Substitutions in a minibinder against a molybdopterin synthase sulfur carrier subunit

The starting design is a helical minibinder of 75 residues: HDLWREMNLAPEVSRDGFEIFRLAFLAFLRENAGSGMTAEQFVREFVRRFAEKYGVSPRRVRLLYRIGRRIAAAQ

Its target is the molybdopterin synthase sulfur carrier subunit from Actinomycetes: MVEIHYFAAARAAAGVSHEQIAAPATLGELLDTVAAEHSGTTEAGMNLGEVLDRCTFLVDGKNAERAATLTGATRVDVLPPFAGG

The two are predicted to dock like this:
Amino acid sequence: MVEIHYFAAARAAAGVSHEQIAAPATLGELLDTVAAEHSGTTEAGMNLGEVLDRCTFLVDGKNAERAATLTGATRVDVLPPFAGG
Amino acid sequence: HDLWREMNLAPEVSRDGFEIFRLAFLAFLRENAGSGMTAEQFVREFVRRFAEKYGVSPRRVRLLYRIGRRIAAAQ
Repeated sequence: MVEIHYFAAARAAAGVSHEQIAAPATLGELLDTVAAEHSGTTEAGMNLGEVLDRCTFLVDGKNAERAATLTGATRVDVLPPFAGG
Repeated sequence: HDLWREMNLAPEVSRDGFEIFRLAFLAFLRENAGSGMTAEQFVREFVRRFAEKYGVSPRRVRLLYRIGRRIAAAQ
């Protein structure tokens, strides 16, 4: 299990601040799963998948890209940009 | 010394915005451990990278940094 944390626009689109998810093989797979599981939007009308395309991600506090494996990972942070969405 | 009020006096800074900053700063520290940079060089490089990556003016990033230092000093 991994805990994914959403901030700012990502929290708005996900509708929760964090959740436990069964960890798939890669970060990209995790992101695709949560994008499909949430139907919320930001005030600007962006769904979670659209927000995630603009985000930086941390896996256990370190910068990670979609190809990163989640073996042994406990936490993912979703960090959207501040301005312009 | 009301750090929360200082954060509210910077209206582009929200609680989530500060958490994004804090997590990004810690990730930058981990990435650059053993780099040989002075503390001043380290902060200058972080300010530049964060401003570019997160769409925030360098001046606002330096404000976030000062707020973060004051919170840490209060611990």

The binder's second helix lies across target strand residues Phe7, Leu58, Asp77 and Leu79, with binder Asp16 pairing with target Arg11. Binder residues Ile20, Phe50, Tyr54, Val56 and Leu64 gather around Phe82, in the target's C-terminal tail.

All structures and outcomes here come from computation, not measurement. Each mutant is made from, and compared with, the best design so far, called the reference.

1. Is a mutant with Trp4 to Tyr, Glu12 to Leu and Gly17 to Asn predicted to bind worse? Trp4, in helix 1, has no stable target contact, while loop residue Glu12 and helix 2 residue Gly17 only graze target Phe82. Result: No, about equally, and the reference stays. Leu12 and Asn17 both meet Phe82, and binder Glu31 gains a hydrogen bond to target Asn63. Binder Tyr54 loses Phe82, however, so gains and losses may cancel.

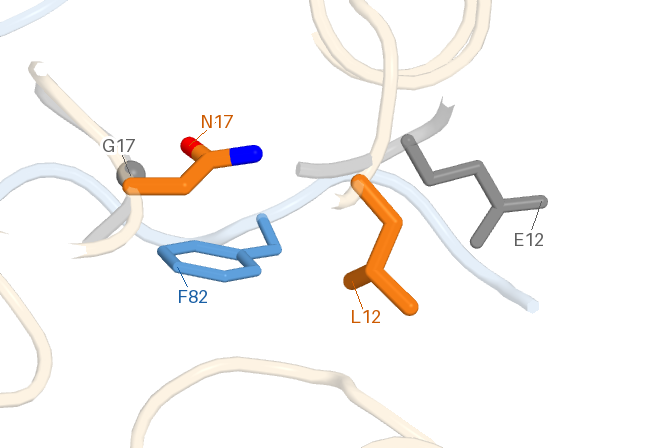
Gly17 to Asn and Glu12 to Leu beside target Phe82, with old side chains gray, new ones orange and target residues blue. These views use one predicted model apiece and draw its polar contacts as dashes; the description keeps to bonds found in a majority of the models.

2. How does Asp16 to Gly look for binding? This helix 2 aspartate touches target Phe7 and Ala8, hydrogen-bonds to the Ala8 backbone and forms a salt bridge with Arg11. Result: Poor; predicted binding deteriorates sharply, and the binder cannot be placed reliably. Glycine has no side chain to make those bonds and may also loosen the helix.

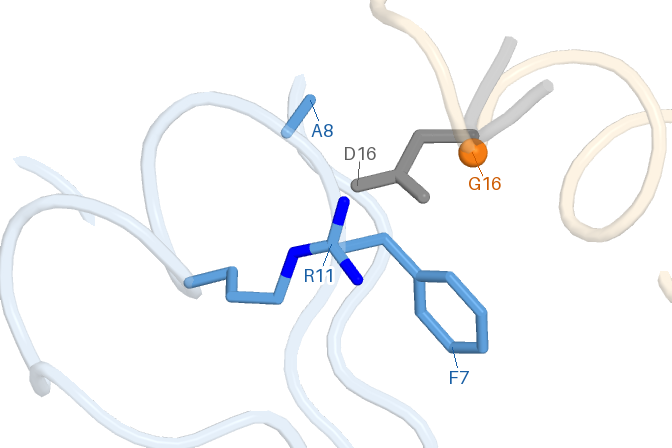
Asp16 to Gly, overlaid on the reference pose, with target Phe7, Ala8 and Arg11.

3. Is it true that Leu23 to Tyr would leave predicted binding unaffected? Leu23, in helix 2, rests on target Phe7, Asp77 and Leu79. Result: No, it would drop steeply. No trustworthy complex emerges, perhaps because a long, rigid phenol does not fit where leucine lies against the target's strands.

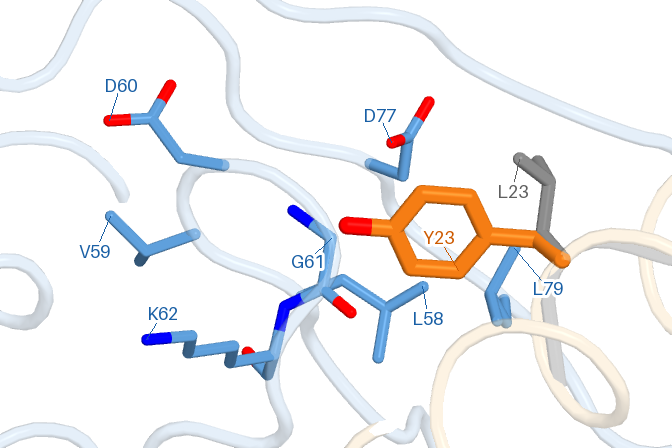
Leu23 to Tyr, overlaid on the reference pose, near target Leu58, Asp77 and Leu79.

4. Is the Gly17 to Gln mutant expected to bind worse? The glycine only brushes target Phe82. Result: No, better, and it becomes the reference. Gln17 lies against Phe82, although binder Tyr54 loses that contact. Glutamine probably covers the ring while suiting a helix better than glycine or asparagine, though asparagine was tried only alongside other substitutions.

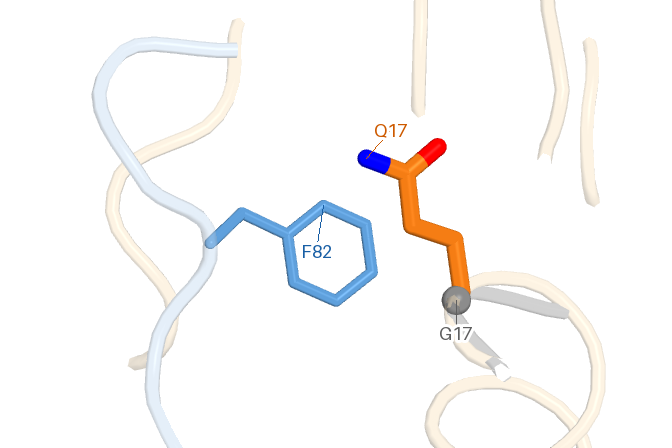
Gly17 to Gln beside target Phe82.

5. What is the outlook for Tyr54 to Phe? This helix 3 tyrosine contacts target Thr56, Leu79 and Pro81 and shares a backbone hydrogen bond with Phe82. Result: Promising; modelled binding improves, and the substitution is kept. Phe54 retains those interactions and adds target Pro80. This largely nonpolar patch may prefer a ring without a hydroxyl.

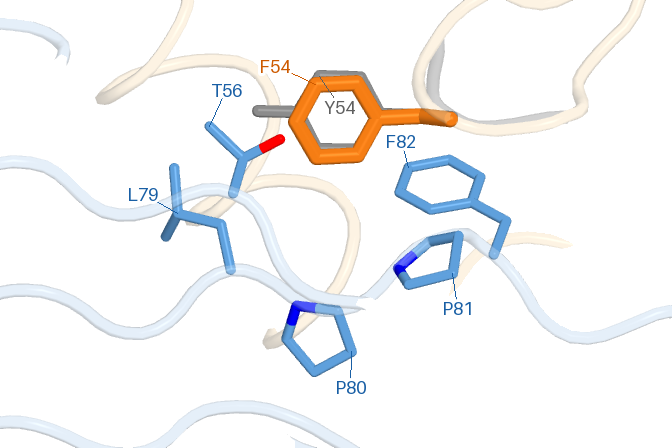
Tyr54 to Phe with target Thr56 and Leu79 through Phe82.

6. Would Asp16 to Ser, Glu31 to Gln and Phe50 to Leu together leave predicted binding unaffected? Asp16 bonds to target Ala8 and Arg11, Glu31 in helix 2 hydrogen-bonds to target Asn63, and Phe50 in helix 3 touches target Phe82. Result: No, it would fall greatly, leaving the binder's position uncertain. Mutant 2 makes the loss of Asp16 a likely cause, but the three effects cannot be separated.

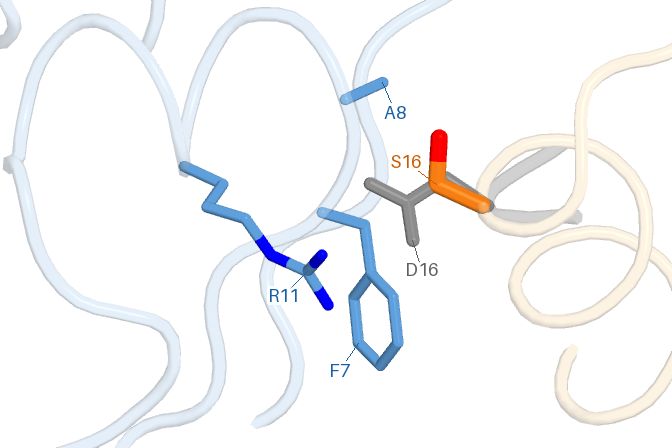
Asp16 to Ser, overlaid on the reference pose, with target Phe7, Ala8 and Arg11.

7. Is Val56 to Leu going to weaken computed binding? The valine sits in a binder loop, against target Phe82. Result: No, it strengthens it, giving a new reference. Leu56 still touches Phe82. Binder Gln17 gains a hydrogen bond to the target's Ala83 backbone, while binder Asp16 and Ile20 reach target Phe7 and Pro80, respectively. Binder Phe54 gives up target Thr56, Leu79 and Pro80. The longer side chain seems to settle the tail into a better overall fit.

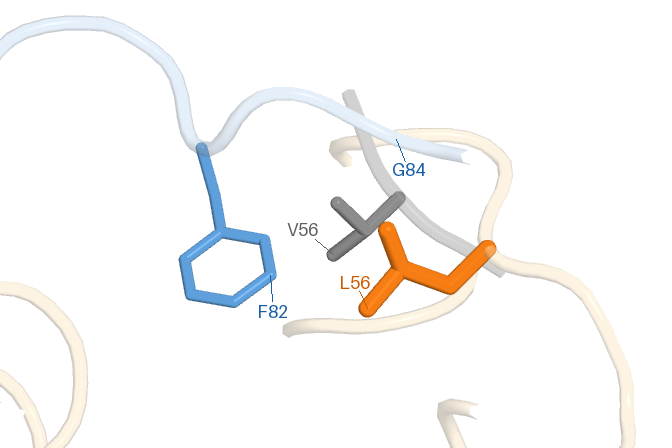
Val56 to Leu with target Phe82 and Gly84.

8. How does Ile20 to Trp look for binding? From helix 2, Ile20 contacts target Phe7, Leu79 and Pro80. Result: Poor; predicted binding is far weaker. Trp20 keeps those partners, adds target Phe82 and hydrogen-bonds to the Pro80 backbone. Yet binder Asp16, Leu23 and Leu64 lose their packing against target Ala8, Leu79 and Phe82, respectively, suggesting that the bulky indole displaces its neighbors.

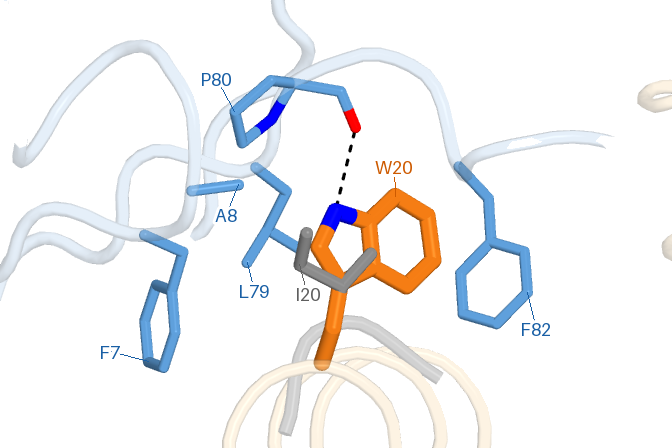
Ile20 to Trp among target Phe7, Ala8, Leu79, Pro80 and Phe82.

9. Is it true that Val13 to Ile would leave modelled binding unaffected? This binder loop residue has no lasting contact with the target. Result: Yes, essentially unaffected, so valine stays. Ile13 just skims target Phe82, apparently too lightly to matter.

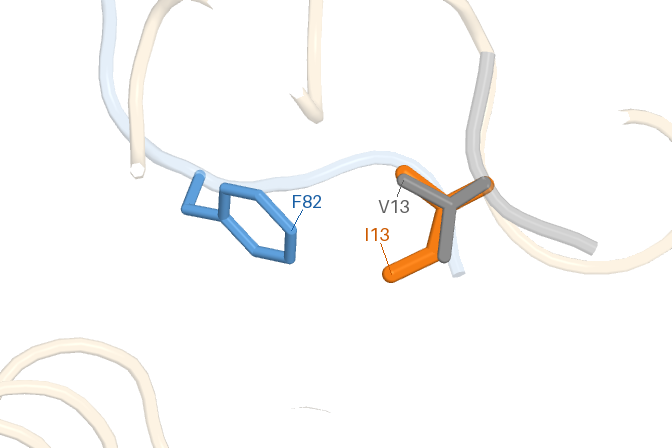
Val13 to Ile near target Phe82.

10. Is the Leu56 to Tyr mutant predicted to bind worse? Binder Leu56 leans on target Phe82. Result: Yes, much worse. Tyr56 touches target Phe82, Ala83 and Gly84 and hydrogen-bonds to the Phe82 backbone, and binder Arg60 also reaches Phe82. However, binder Gln17 loses its bond to Ala83. A site that accepts valine and leucine may hold tyrosine only by shifting the tail unfavorably.

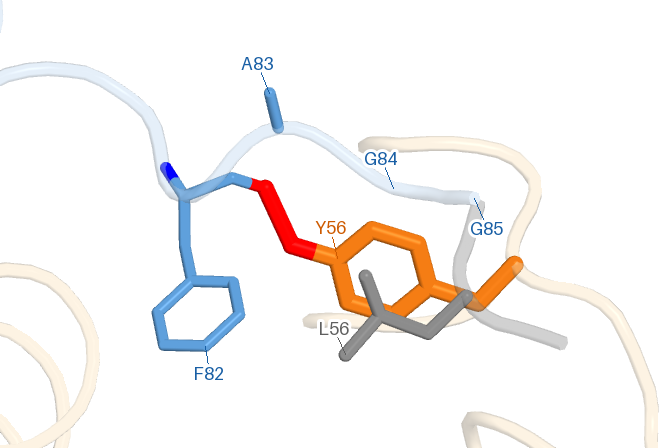
Leu56 to Tyr beside target Phe82 through Gly85.

11. What are the prospects for Ile20 to Tyr? The isoleucine nestles among target Phe7, Leu79 and Pro80. Result: Poor; computed binding deteriorates severely, with no dependable bound arrangement. Together with the tryptophan mutant, this suggests that the site is too tight for large aromatic rings.

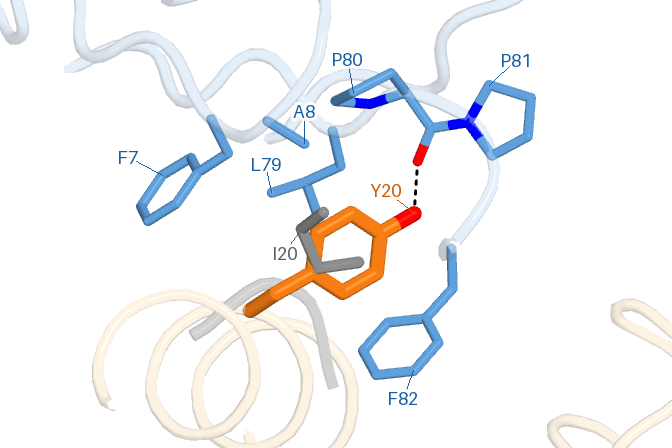
Ile20 to Tyr with target Phe7, Ala8 and Leu79 through Phe82.

12. Would Glu12 to Leu, Ala24 to Gln and Tyr65 to Leu leave predicted binding unchanged? Ala24, in helix 2, scarcely reaches target Leu79, and neither Glu12 nor helix 4 residue Tyr65 has a steady target partner. Result: No, it would rise, and all three enter the reference. Gln24 rests on Leu79, while neither new leucine engages the target. Binder Val13 and Phe21 gain target Phe82, binder Gln17 packs against target Ala83, and binder Ile20 loses Leu79. Gln24 offers the most direct explanation, but no mutant isolates it, and the leucines could act through the binder's fold.

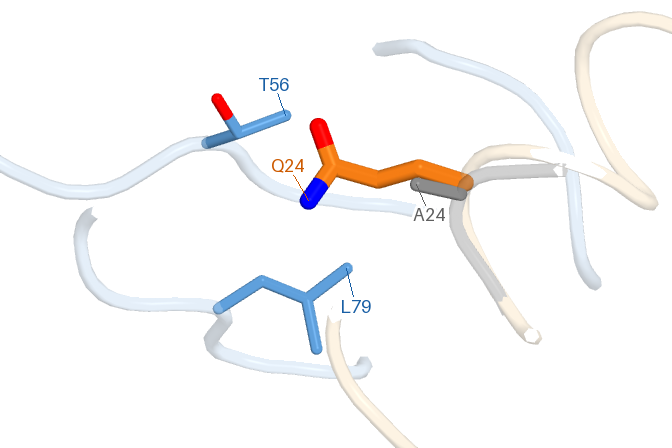
Ala24 to Gln with target Thr56 and Leu79.

13. Is a mutant with Gln17 to Trp, Lys53 to Tyr and Leu64 to Met expected to bind worse? Gln17 touches target Phe82 and Ala83 and bonds to the Ala83 backbone. Lys53 in helix 3 grazes target Thr56, and Leu64 in helix 4 contacts Phe82. Result: Yes, far worse, and no convincing complex is found. Crowding around Phe82 or losing the glutamine's hydrogen bond could be responsible, but no single substitution can be blamed.

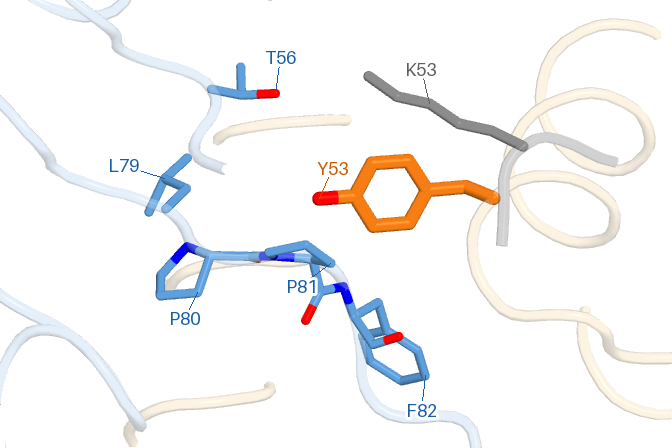
Lys53 to Tyr, overlaid on the reference pose, with target Thr56 and Leu79 through Phe82.

14. How does Asp16 to Ile look for binding? Asp16 touches target Phe7 and Ala8 and bonds to the Ala8 backbone and Arg11. Result: Poor; modelled binding falls a long way. Ile16 keeps only the packing against Ala8, and binder Val13, Gln17 and Ile20 lose contacts with the target's tail. Gains elsewhere, including a hydrogen bond from binder Gln24 to target Thr56, apparently cannot replace the carboxylate's bonds.

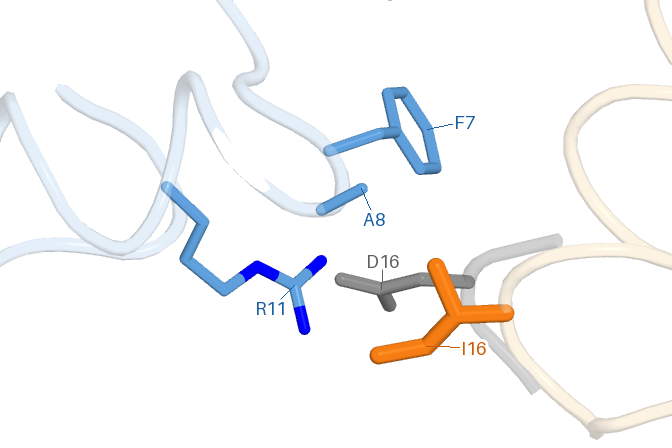
Asp16 to Ile with target Phe7, Ala8 and Arg11.

15. Is it true that Asp16 to Val, replacing the same partner of target Phe7, Ala8 and Arg11, would leave predicted binding unaffected? Result: No, it would drop heavily. Val16 touches only Ala8, and the same tail contacts disappear, although binder Arg30 and Glu31 gain contacts with target Gly61 and Asn63. Valine is close to aspartate in size, so the missing charge and hydrogen bonding are the likely cause.

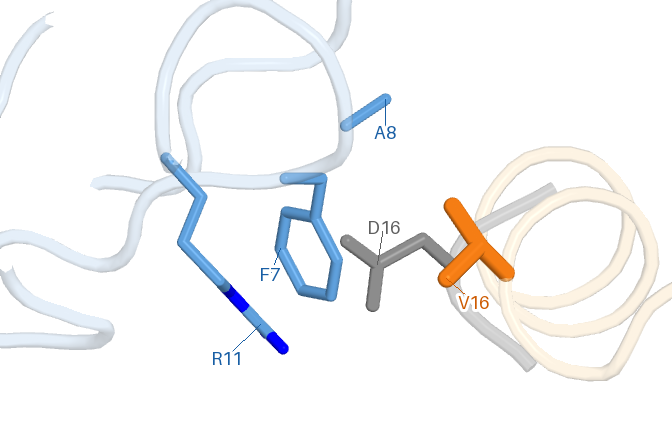
Asp16 to Val with target Phe7, Ala8 and Arg11.

16. Are Asp16 to Leu, Gln17 to Leu and Glu31 to His together going to worsen computed binding? Asp16 bonds to target Ala8 and Arg11, Gln17 to the backbone of target Ala83, and Glu31 to target Asn63. Result: Yes, greatly, and the binder has no reliable placement. Leucine side chains cannot make the polar bonds of either residue they replace, a plausible cause, though each substitution's share is unknown.

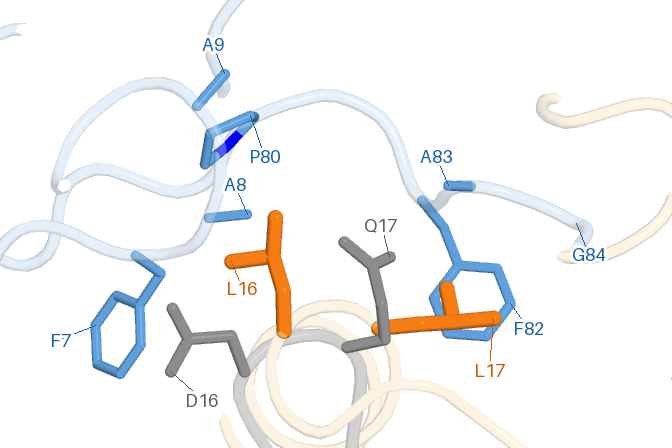
Asp16 to Leu and Gln17 to Leu, overlaid on the reference pose, near target Phe7, Ala8, Phe82 and Ala83.

The best design overall is mutant 12, which carries Glu12 to Leu, Gly17 to Gln, Ala24 to Gln, Tyr54 to Phe, Val56 to Leu and Tyr65 to Leu. Its interface is modelled with confidence, and it is predicted to bind far better than the starting design.

Final sequence: HDLWREMNLAPLVSRDQFEIFRLQFLAFLRENAGSGMTAEQFVREFVRRFAEKFGLSPRRVRLLLRIGRRIAAAQ

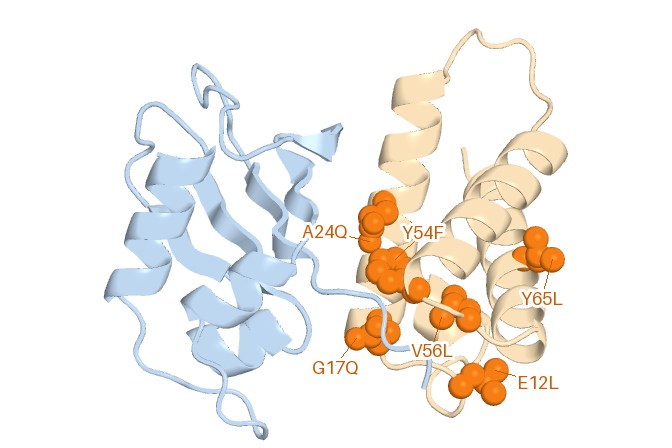
The final complex, with the target pale blue, the binder pale orange and side chains that differ from the start as orange spheres.

Against this target, the predictions favor aspartate at binder position 16, where it can engage both target Arg11 and the Ala8 backbone. Every mutant lacking it fares far worse. They also favor a largely nonpolar enclosure for target Phe82, built from binder Val13, Ile20, Phe21, Phe50, Phe54, Leu56 and Leu64. Here phenylalanine is preferred to tyrosine at 54, and leucine to valine at 56. Glutamine at 17 adds to the enclosure and bonds to the tail's backbone.

Along the target's strands, the favored design keeps aliphatic Ile20 and Leu23 against target Phe7 and sets Gln24 on target Leu79. Binder Arg30 and Glu31 add hydrogen bonds to target Gly61 and Asn63, though their individual value is untested. The predictions argue against large aromatics at binder positions 20, 23 and 56: even where such a ring makes new contacts, it costs its neighbors some of theirs.